# Computational notebook: redesigning an antibody Fv against a PilTVapc superfamily protein

The target is a PilTVapc superfamily protein from Archaea.

Target sequence: MVVVGMDTNALMMPVECDIRVFDELDRLFGRDLADTVVPSAVLDELDDLAGGHGEAATAASVGTDLAERCRVVETNVSYADDAIVELATDGEFDYVVTNDAPLRDRLLSHGVHVVSRQGETNLGIQSP

Starting antibody Fv, heavy chain (HC) and light chain (LC), each numbered sequentially: VH: EVQLLESGGGLVQPGGSLRLSCAASGFTFSKYGMNWVRQAPGKGLEWVSSISDSGTFTYYADSVKGRFTISRDNSKNTLYLQMNSLRAEDTAVYYCAGDLHSHRMDVWGQGTTVTVSS VL: DIQMTQSPSSLSASVGDRVTITCRSSQRISWKLNWYQQKPGKAPKLLIFVIDDLESGVPSRFRGSGSETDFTLTISGLQPEDSATYYCQQDSSGLVTFGGGTKVEIK

A model of the two together, with the target as the first chain:
């Protein structure tokens, strides 16, 4: 059973990249998918972005709605990327969904699997 | 009334050390990441270092790794930059900058000048 | 490391002109792309964040756009007070890079 952490761009992906993120997680993990988890710092970041005026605001508004399908975990670290790394290295996530290459590299260096955009509409797994 | 005020700049010889401070006021300092950014005379902006709100995560530009140490004291609302093994190319105005909305530096100090010269 | 290549390094234009500054990243970046304005002798000031959002108090003649690796700052109807140096900046998971800057001068 796997627990999947969601960063900010993972929840913005349906608008930014036309990727059905939950359908792709179901394809990748099937019955093994135990949980999708959103750190509170990620929710805070989505709320801040949704209050803006650009294309990112539209994606973040949809992302906030999608986050209702996830379990929220409170975090002490306010910066979303650091919160993701802290929780992942503490063993809270088996996988993290992100398209941010520097965050991916940080996660892989700590032995955490990464789910990211593989093709036009698909996600793929990169392992440490 | 959010304010950042740098101090501790001055003239120092190559190989010397200097410690910069940045006093923060008007916001809950412990909630936000902080940065040092420098600008050599007549040159562009160069990111130097960043530190997370708790101080747990620190980041450095390659040009300063091993020589500079960023730190913070959240009980004193103060950011620090310890600079060791200073070189002539470290001569710059040093700014502290805050990420009050994360992902952008929306508050800047006025800068403090460091001159590394024989 | 993500490198940011900004062009041109300088330009000279007349009041009322439309000017365009470009910023290209060495790797794909998402939305953490910002623009700063710096006038001589002053600290930088945030101008545009998240590619295309204007900071409070910034005139609507400033516009940001772009995606992935190519980003632009456009000033439509250049004013004398826009004489400054402009920097793009990316933040990817704590690694911060500024572009080399574009100095805008009024003819």
């Amino acid at each position: 059973m796997v627990v999947v952490g969601m960063d900010t761009n993972a929840l913005m992906m349906p608008v930014e990249c036309d990727i059905r993120v939950f359908d792709e997680l179901d394809r990748l993990f099937g019955r093994d998918l135990a949980d999708t988890v959103v750190p509170s710092a990620v929710l805070d970041e989505l709320d801040d972005l949704a209050g803006g005026h650009g294309e990112a605001a539209t994606a973040a508004s949809v992302g906030t709605d999608l986050a209702e399908r996830c379990r929220v975990v409170e975090t002490n670290v306010s910066y979303a990327d650091d919160a993701i790394v802290e929780l992942a290295t503490d063993g809270e996530f088996d996988y993290v969904v992100t398209n941010d290459a520097p965050l991916r590299d940080r996660l892989l260096s700590h032995g955490v699997h990464v789910v990211s955009r593989q093709g036009e509409t698909n996600l793929g797994i990169q392992s440490p | 009334e959010v304010q950042l005020l740098e101090s501790g700049g001055g003239l120092v010889q190559p190989g010397g050390s200097l410690r910069l401070s940045c006093a923060a006021s008007g916001f809950t300092f412990s909630k936000y990441g902080m940065n040092w950014v420098r600008q050599a005379p007549g040159k562009g902006l160069e990111w130097v270092s960043s530190i997370s709100d708790s101080g747990t995560f620190t980041y450095y530009a390659d040009s300063v790794k091993g020589r500079f140490t960023i730190s913070r004291d959240n009980s004193k609302n103060t950011l620090y930059l310890q600079m060791n093994s200073l070189r002539a190319e470290d001569t710059a105005v040093y700014y502290c900058a805050g990420d009050l909305h994360s992902h952008r530096m929306d508050v800047w100090g006025q800068g403090t000048t460091v001159t590394v010269s024989s | 490391d993500i490198q940011m290549t900004q062009s041109p390094s300088s330009l000279s234009a007349s009041v009322g002109d439309r000017v365009t500054i470009t910023c290209r990243s060495s790797q794909r970046i998402s939305w953490k792309l910002n623009w700063y304005q710096q006038k001589p002798g002053k600290a930088p000031k945030l101008l545009i964040f998240v590619i295309d959002d204007l900071e409070s108090g910034v005139p609507s003649r400033f516009r940001g756009s772009g995606s992935e690796t190519d980003f632009t700052l456009t000033i439509s109807g250049l004013q004398p007070e826009d004489s400054a140096t402009y920097y793009c900046q990316q933040d990817s998971s704590g690694l911060v890079t500024f572009g080399g800057g574009t100095k805008v001068e009024i003819k």

Everything below, structures and outcomes alike, comes from a structure prediction model; no one has measured binding for any of these designs.

## Trial 1: LC S92→G

The first change is in CDR-L3, where S92 of the starting design, the first reference, rests against the target's P102. Glycine removes the side chain altogether.

The modelled interface improves, and G92 is carried forward. The new residue only grazes P102, but contacts shift nearby: LC Q27 now lies against the target's A101, and LC R28 hydrogen-bonds to the backbone of N99. A likely reason is that the small contact made by S92 is worth less than the space it takes up.

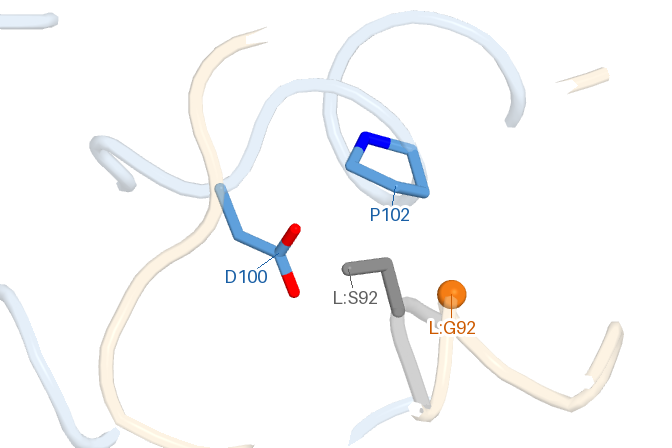
Close-up of LC S92→G with target residues D100 and P102; the old side chain is gray, the new one orange and the target blue. These views use one predicted model apiece and draw its polar contacts as dashes; the text counts only contacts that most of the models share.

## Trial 2: HC Y59→Q

In CDR-H2, Y59 hydrogen-bonds to the target's D82. Glutamine is still polar and able to hydrogen-bond, but it has no aromatic ring.

This variant comes out behind the reference in the prediction, so Y59 stays. Q59 makes no hydrogen bond to D82 and has only slight contact with the target's R106. Glutamine's polarity does not seem to make up for the lost tyrosine, perhaps because the ring matters too.

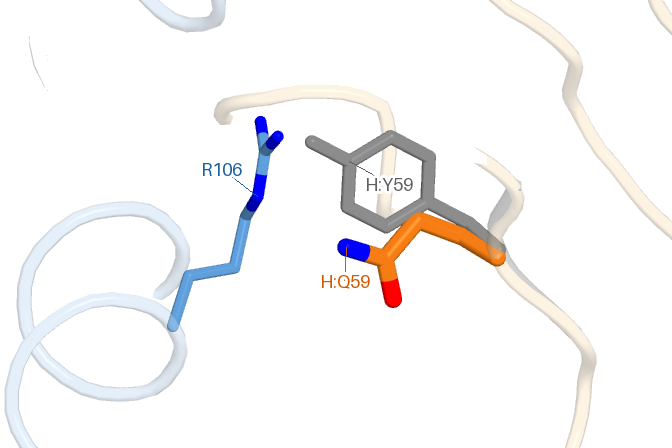
Close-up of HC Y59→Q with target residue R106, the old binder laid onto the new pose.

## Trial 3: LC R28→H and LC W31→K

Both changes fall in CDR-L1. R28 hydrogen-bonds to the backbone of the target's N99, though it also sits near two like charges, R104 and R117. W31 lies over the target's T8, M12, E45 and L49.

The pair scores far below the reference, and neither change is kept. The model no longer places either residue with confidence, so there are no new contacts to read. Lysine cannot offer the broad aromatic surface of W31, which may explain much of the loss, but the trial does not separate the two changes.

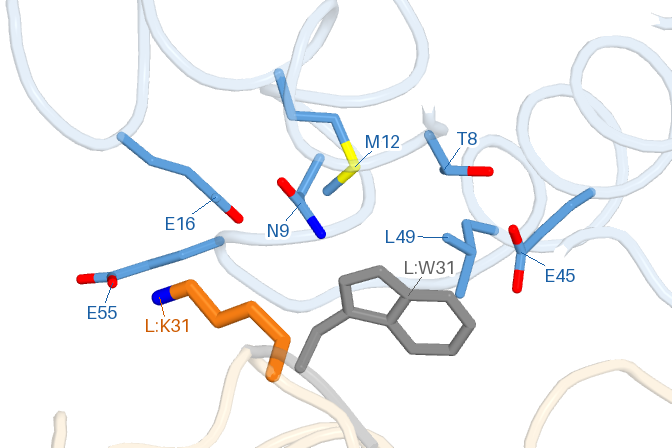
Close-up of LC W31→K with target residues T8, N9, M12, E16, E45, L49 and E55.

## Trial 4: HC F57→E and LC S93→N

F57, in CDR-H2, makes contact with the target's V77 and D82. S93, in CDR-L3, hydrogen-bonds to D81 and R106 and nestles against D81, P102 and L103.

The modelled interface deteriorates, and the reference is unchanged. E57 now sits close to D82, negative beside negative, which is a plausible cost. N93 loses its hydrogen bonds and leans on Y79 instead. Either change could be responsible, or both.

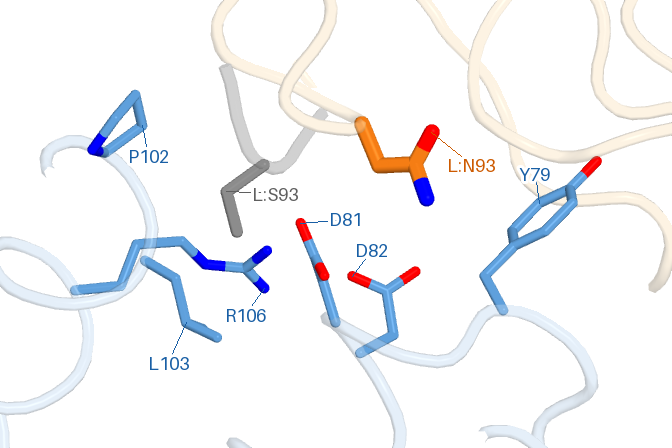
Close-up of LC S93→N with target residues Y79, D81, D82, P102, L103 and R106.

## Trial 5: HC G33→N and HC H103→Y

G33, in CDR-H1, has no steady contact with the target. H103, in CDR-H3, only brushes D48 and L49. The changes give the first position a polar side chain and the second a larger aromatic one with a hydroxyl.

The double variant comes out ahead in the prediction, and both changes join the reference. N33 hydrogen-bonds to the target's S78, while Y103 lies against Y79 and hydrogen-bonds to D82. LC Q27 and LC R28 give up the contacts they gained in the first trial. The likely gain is that two nearly idle positions now do work, though their shares cannot be told apart.

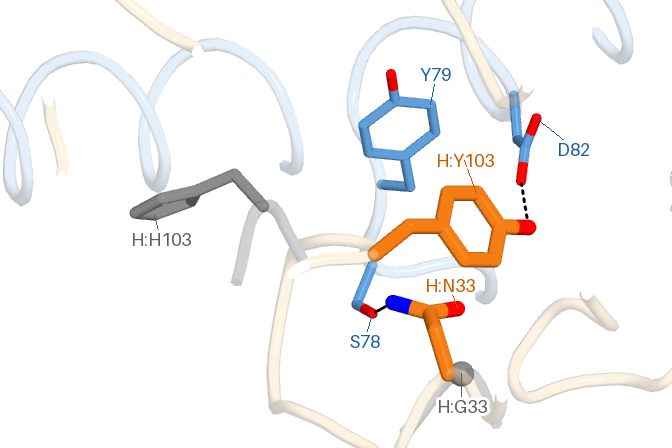
Close-up of HC H103→Y and HC G33→N with target residues S78, Y79 and D82, the old binder laid onto the new pose.

## Trial 6: LC D53→G

D53, in CDR-L2, has light contact with the target's G52 and H53. Glycine takes away both its charge and its side chain.

The prediction hardly moves: the variant ranks level with the reference, and D53 is retained. G53 has no steady contact with the target. The simplest inference is that so light a contact leaves little to lose.

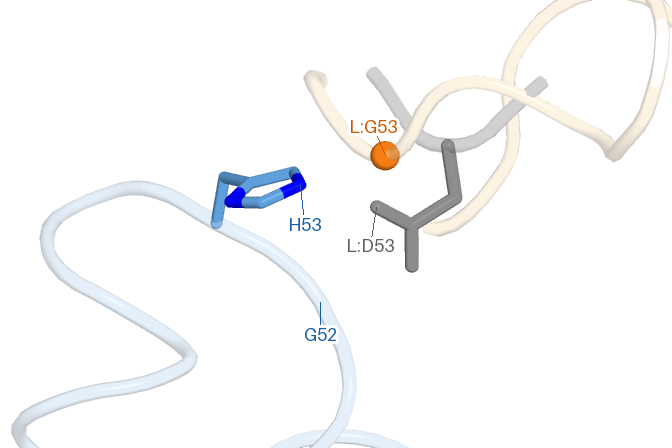
Close-up of LC D53→G with target residues G52 and H53.

## Trial 7: HC F57→N and LC G92→T

In the current reference, F57 reaches the target's D82, V85 and E86, and G92 only skims P102. One change swaps an aromatic ring for a small amide; the other puts a branched side chain where there was none.

The modelled interface deteriorates sharply, and both changes are dropped. N57 keeps only D82. T92 actually gains contact, with D100 and P102, but HC N33 loses its hydrogen bond to S78, and HC Y103 trades its bond to D82 for one to D48. Less surface at 57 is one likely cause; the part played by T92 stays open.

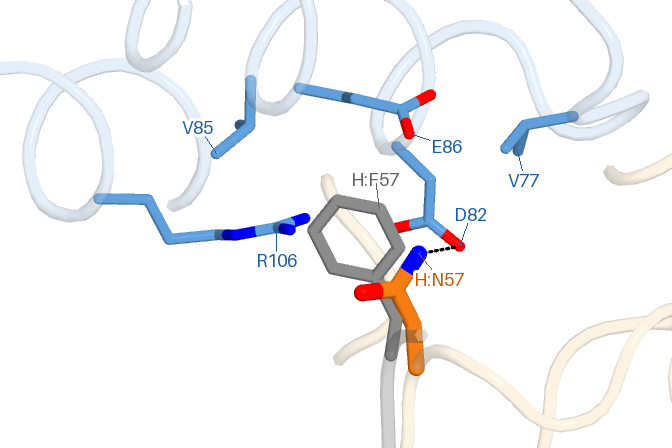
Close-up of HC F57→N with target residues V77, D82, V85, E86 and R106.

## Trial 8: LC D53→L and LC S93→R

D53 is the lightly placed CDR-L2 residue from two trials earlier, now changed to a greasy leucine. S93 still hydrogen-bonds to the target's D81 and R106 and sits against D81, P102 and L103; arginine is far larger and positively charged.

The pair falls far behind in the prediction, and the reference stands. Neither new residue is placed with confidence. Arginine's bulk in the close setting of S93 is a reasonable suspect, but L53 may also contribute.

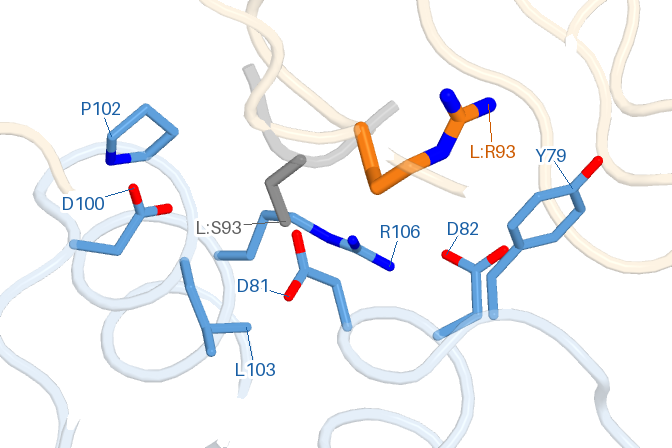
Close-up of LC S93→R with target residues Y79, D81, D82, D100, P102, L103 and R106.

## Trial 9: HC D53→V and LC S93→E

HC D53, in CDR-H2, is a different residue from LC D53. It hydrogen-bonds to the target's S78, at both side chain and backbone, and touches V77. The second change returns to LC S93, this time with a long, negative side chain.

Again the modelled interface is much worse, and nothing is carried forward. The model gives no dependable position for V53 or E93. Valine's side chain cannot hydrogen-bond, so the link to S78 would be lost; the larger E93 may do harm as well, and the trial cannot divide the blame.

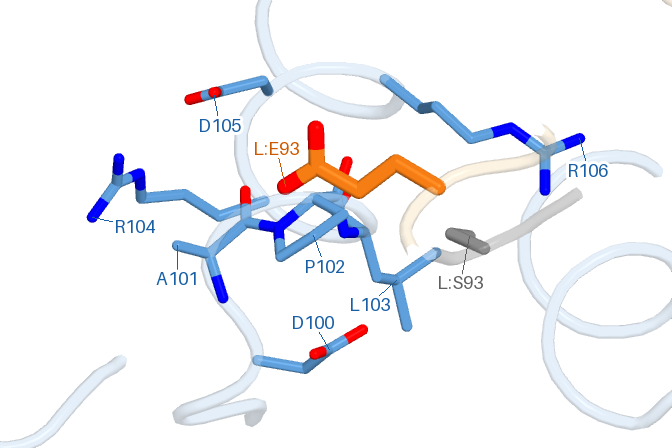
Close-up of LC S93→E with target residues D100, A101, P102, L103, R104, D105 and R106, the variant laid onto the earlier design's pose.

## Trial 10: HC D53→N and HC Y59→K

D53 bonds to S78 as before. Y59 now hydrogen-bonds to both D82 and R106 of the target and lies against R106. Asparagine is close to aspartate in size but uncharged; lysine is positive and has no ring.

This variant scores far below the reference, which keeps D53 and Y59. Neither replacement has a trustworthy modelled position. Lysine brings a positive charge towards R106 in place of tyrosine's ring, a likely penalty, but the effect of N53 cannot be isolated.

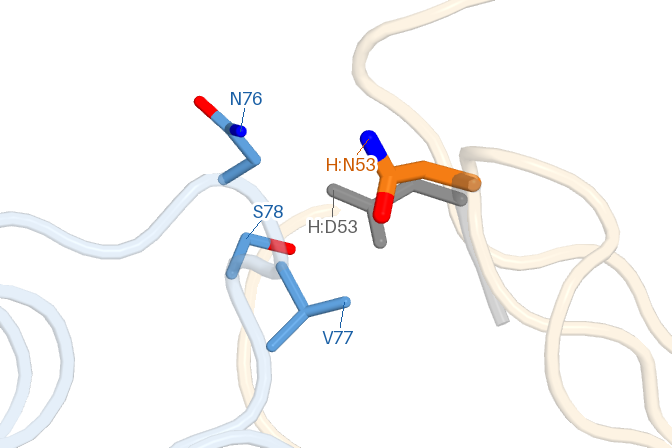
Close-up of HC D53→N with target residues N76, V77 and S78, the variant laid onto the earlier design's pose.

## Trial 11: HC S54→N and HC T56→S

Both positions are in CDR-H2, and both have only marginal contact: S54 with the target's V77, T56 with E86. Asparagine is longer than serine and carries an amide; serine is threonine without its methyl group.

The modelled interface improves, and both changes enter the reference. N54 hydrogen-bonds to the backbone of the target's N76. S56 remains marginal, near V77 and E86. The new bond is the likelier source of the gain, although the two changes were not tested apart.

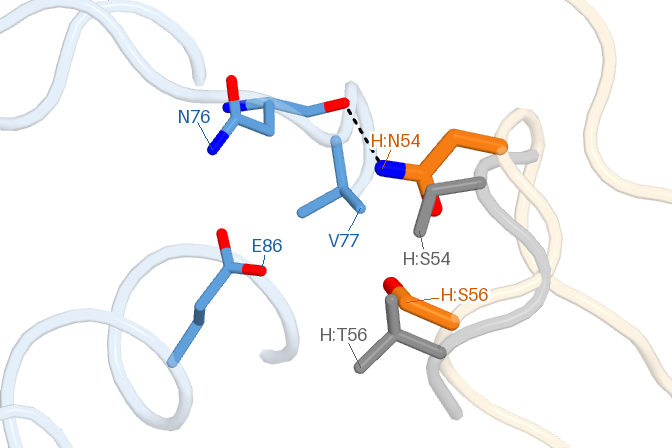
Close-up of HC S54→N and HC T56→S with target residues N76, V77 and E86.

## Trial 12: HC Y32→H and LC G92→S

Y32, in CDR-H1, has no steady contact with the target. G92 skims P102, and the change restores the serine of the starting design, now among different neighbours.

The variant comes out behind, so Y32 and G92 remain. H32 is as detached from the target as Y32 was. S92 regains its contact with P102, yet the hydrogen bonds from HC N33 to S78 and from HC Y103 to D82 disappear. Those losses fit the poorer result, but do not show which change causes them.

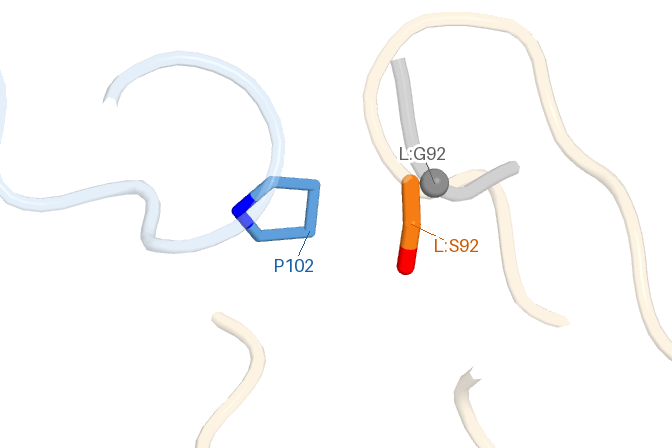
Close-up of LC G92→S with target residue P102.

## Trial 13: LC G92→S

Here the serine returns alone, in place of the glycine that skims P102.

The modelled interface is far worse, and G92 stays. S92 again touches P102, while N33 loses S78 and Y103 swaps its hydrogen bond to D82 for one to D48. With no other change present, the serine itself accounts for the drop, perhaps because even a small side chain disturbs the arrangement around it. Why the result is poorer than with H32 alongside, the contacts do not explain.

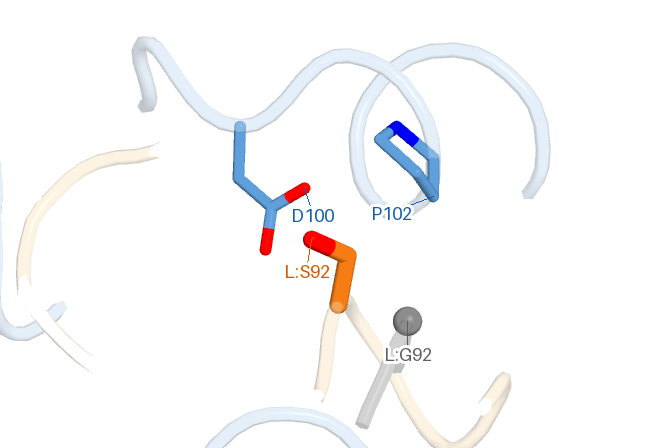
Close-up of LC G92→S with target residues D100 and P102.

## Trial 14: HC N33→R and HC F57→Y

N33 hydrogen-bonds to the target's S78, and F57 spans V77, D82, V85 and E86. Arginine is much longer and charged; tyrosine keeps the ring and adds a hydroxyl.

The pair ranks below the reference, and neither change is kept. R33 has only faint contact with Y79, and Y57 holds V77, D82 and E86 but not V85. Y103 also loses its bond to D82. The missing S78 bond is a plausible reason, with Y57's share unresolved.

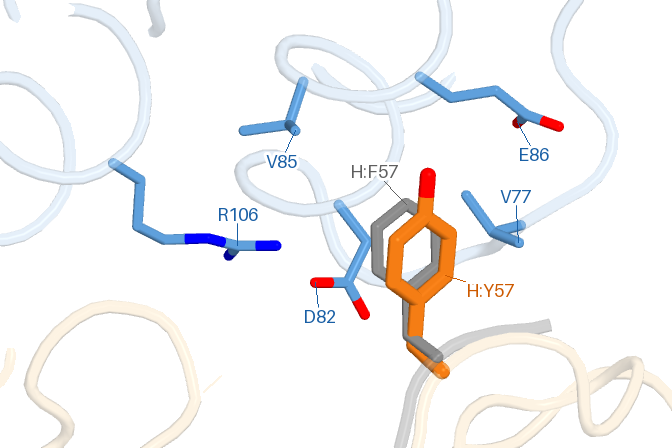
Close-up of HC F57→Y with target residues V77, D82, V85, E86 and R106.

## The final design

The best design is the reference from the HC S54→N and T56→S trial. It carries LC S92→G and HC G33→N, H103→Y, S54→N and T56→S, and is predicted to be far better than the start.

Final sequence: VH: EVQLLESGGGLVQPGGSLRLSCAASGFTFSKYNMNWVRQAPGKGLEWVSSISDNGSFTYYADSVKGRFTISRDNSKNTLYLQMNSLRAEDTAVYYCAGDLHSYRMDVWGQGTTVTVSS VL: DIQMTQSPSSLSASVGDRVTITCRSSQRISWKLNWYQQKPGKAPKLLIFVIDDLESGVPSRFRGSGSETDFTLTISGLQPEDSATYYCQQDGSGLVTFGGGTKVEIK

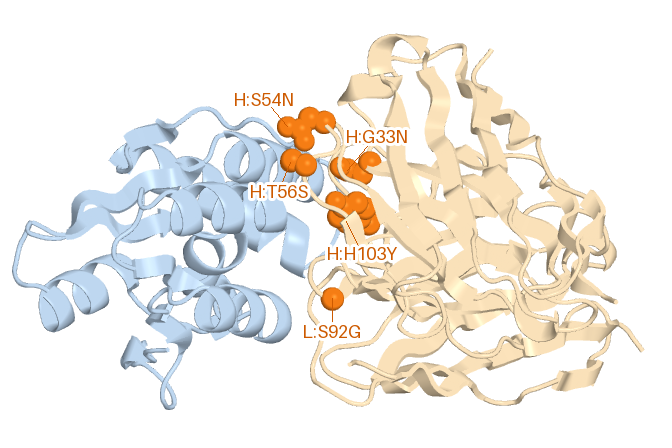
The whole final complex, with the target pale blue, the binder pale orange and the side chains that differ from the start as orange spheres.

## What this target wants from a binder

The predictions favor polar side chains of modest size facing the target's 76–78 loop. HC D53 and N33 hydrogen-bond to S78, and N54 to the backbone of N76. Both replacements of D53 fare badly, though always beside another change.

Around D82 and R106, they favor aromatic residues that can also hydrogen-bond: HC Y59 and Y103. Replacing Y59 with glutamine alone is enough to weaken the prediction. HC F57 suits the neighbouring surface of V77, D82, V85 and E86; glutamate, asparagine and tyrosine all accompany poorer results there, but never alone.

On the light chain, W31 covers T8, N9, M12, E45 and L49, and a broad aromatic looks right, although its one replacement was paired. K32 forms a salt bridge with D81. S93 appears to need to stay small and able to hydrogen-bond, since asparagine, arginine and glutamate all coincide with losses. G92 is best left bare: serine alone is clearly harmful in the improved design, despite touching P102. LC D53 tolerates glycine, so it seems to carry little of the interface.

What to avoid, then, is bulk at LC 92 and 93, negative charge at HC 57 beside D82, and the loss of the ring at HC 59. An added contact is not a gain in itself if it costs the hydrogen bonds to S78 and D82.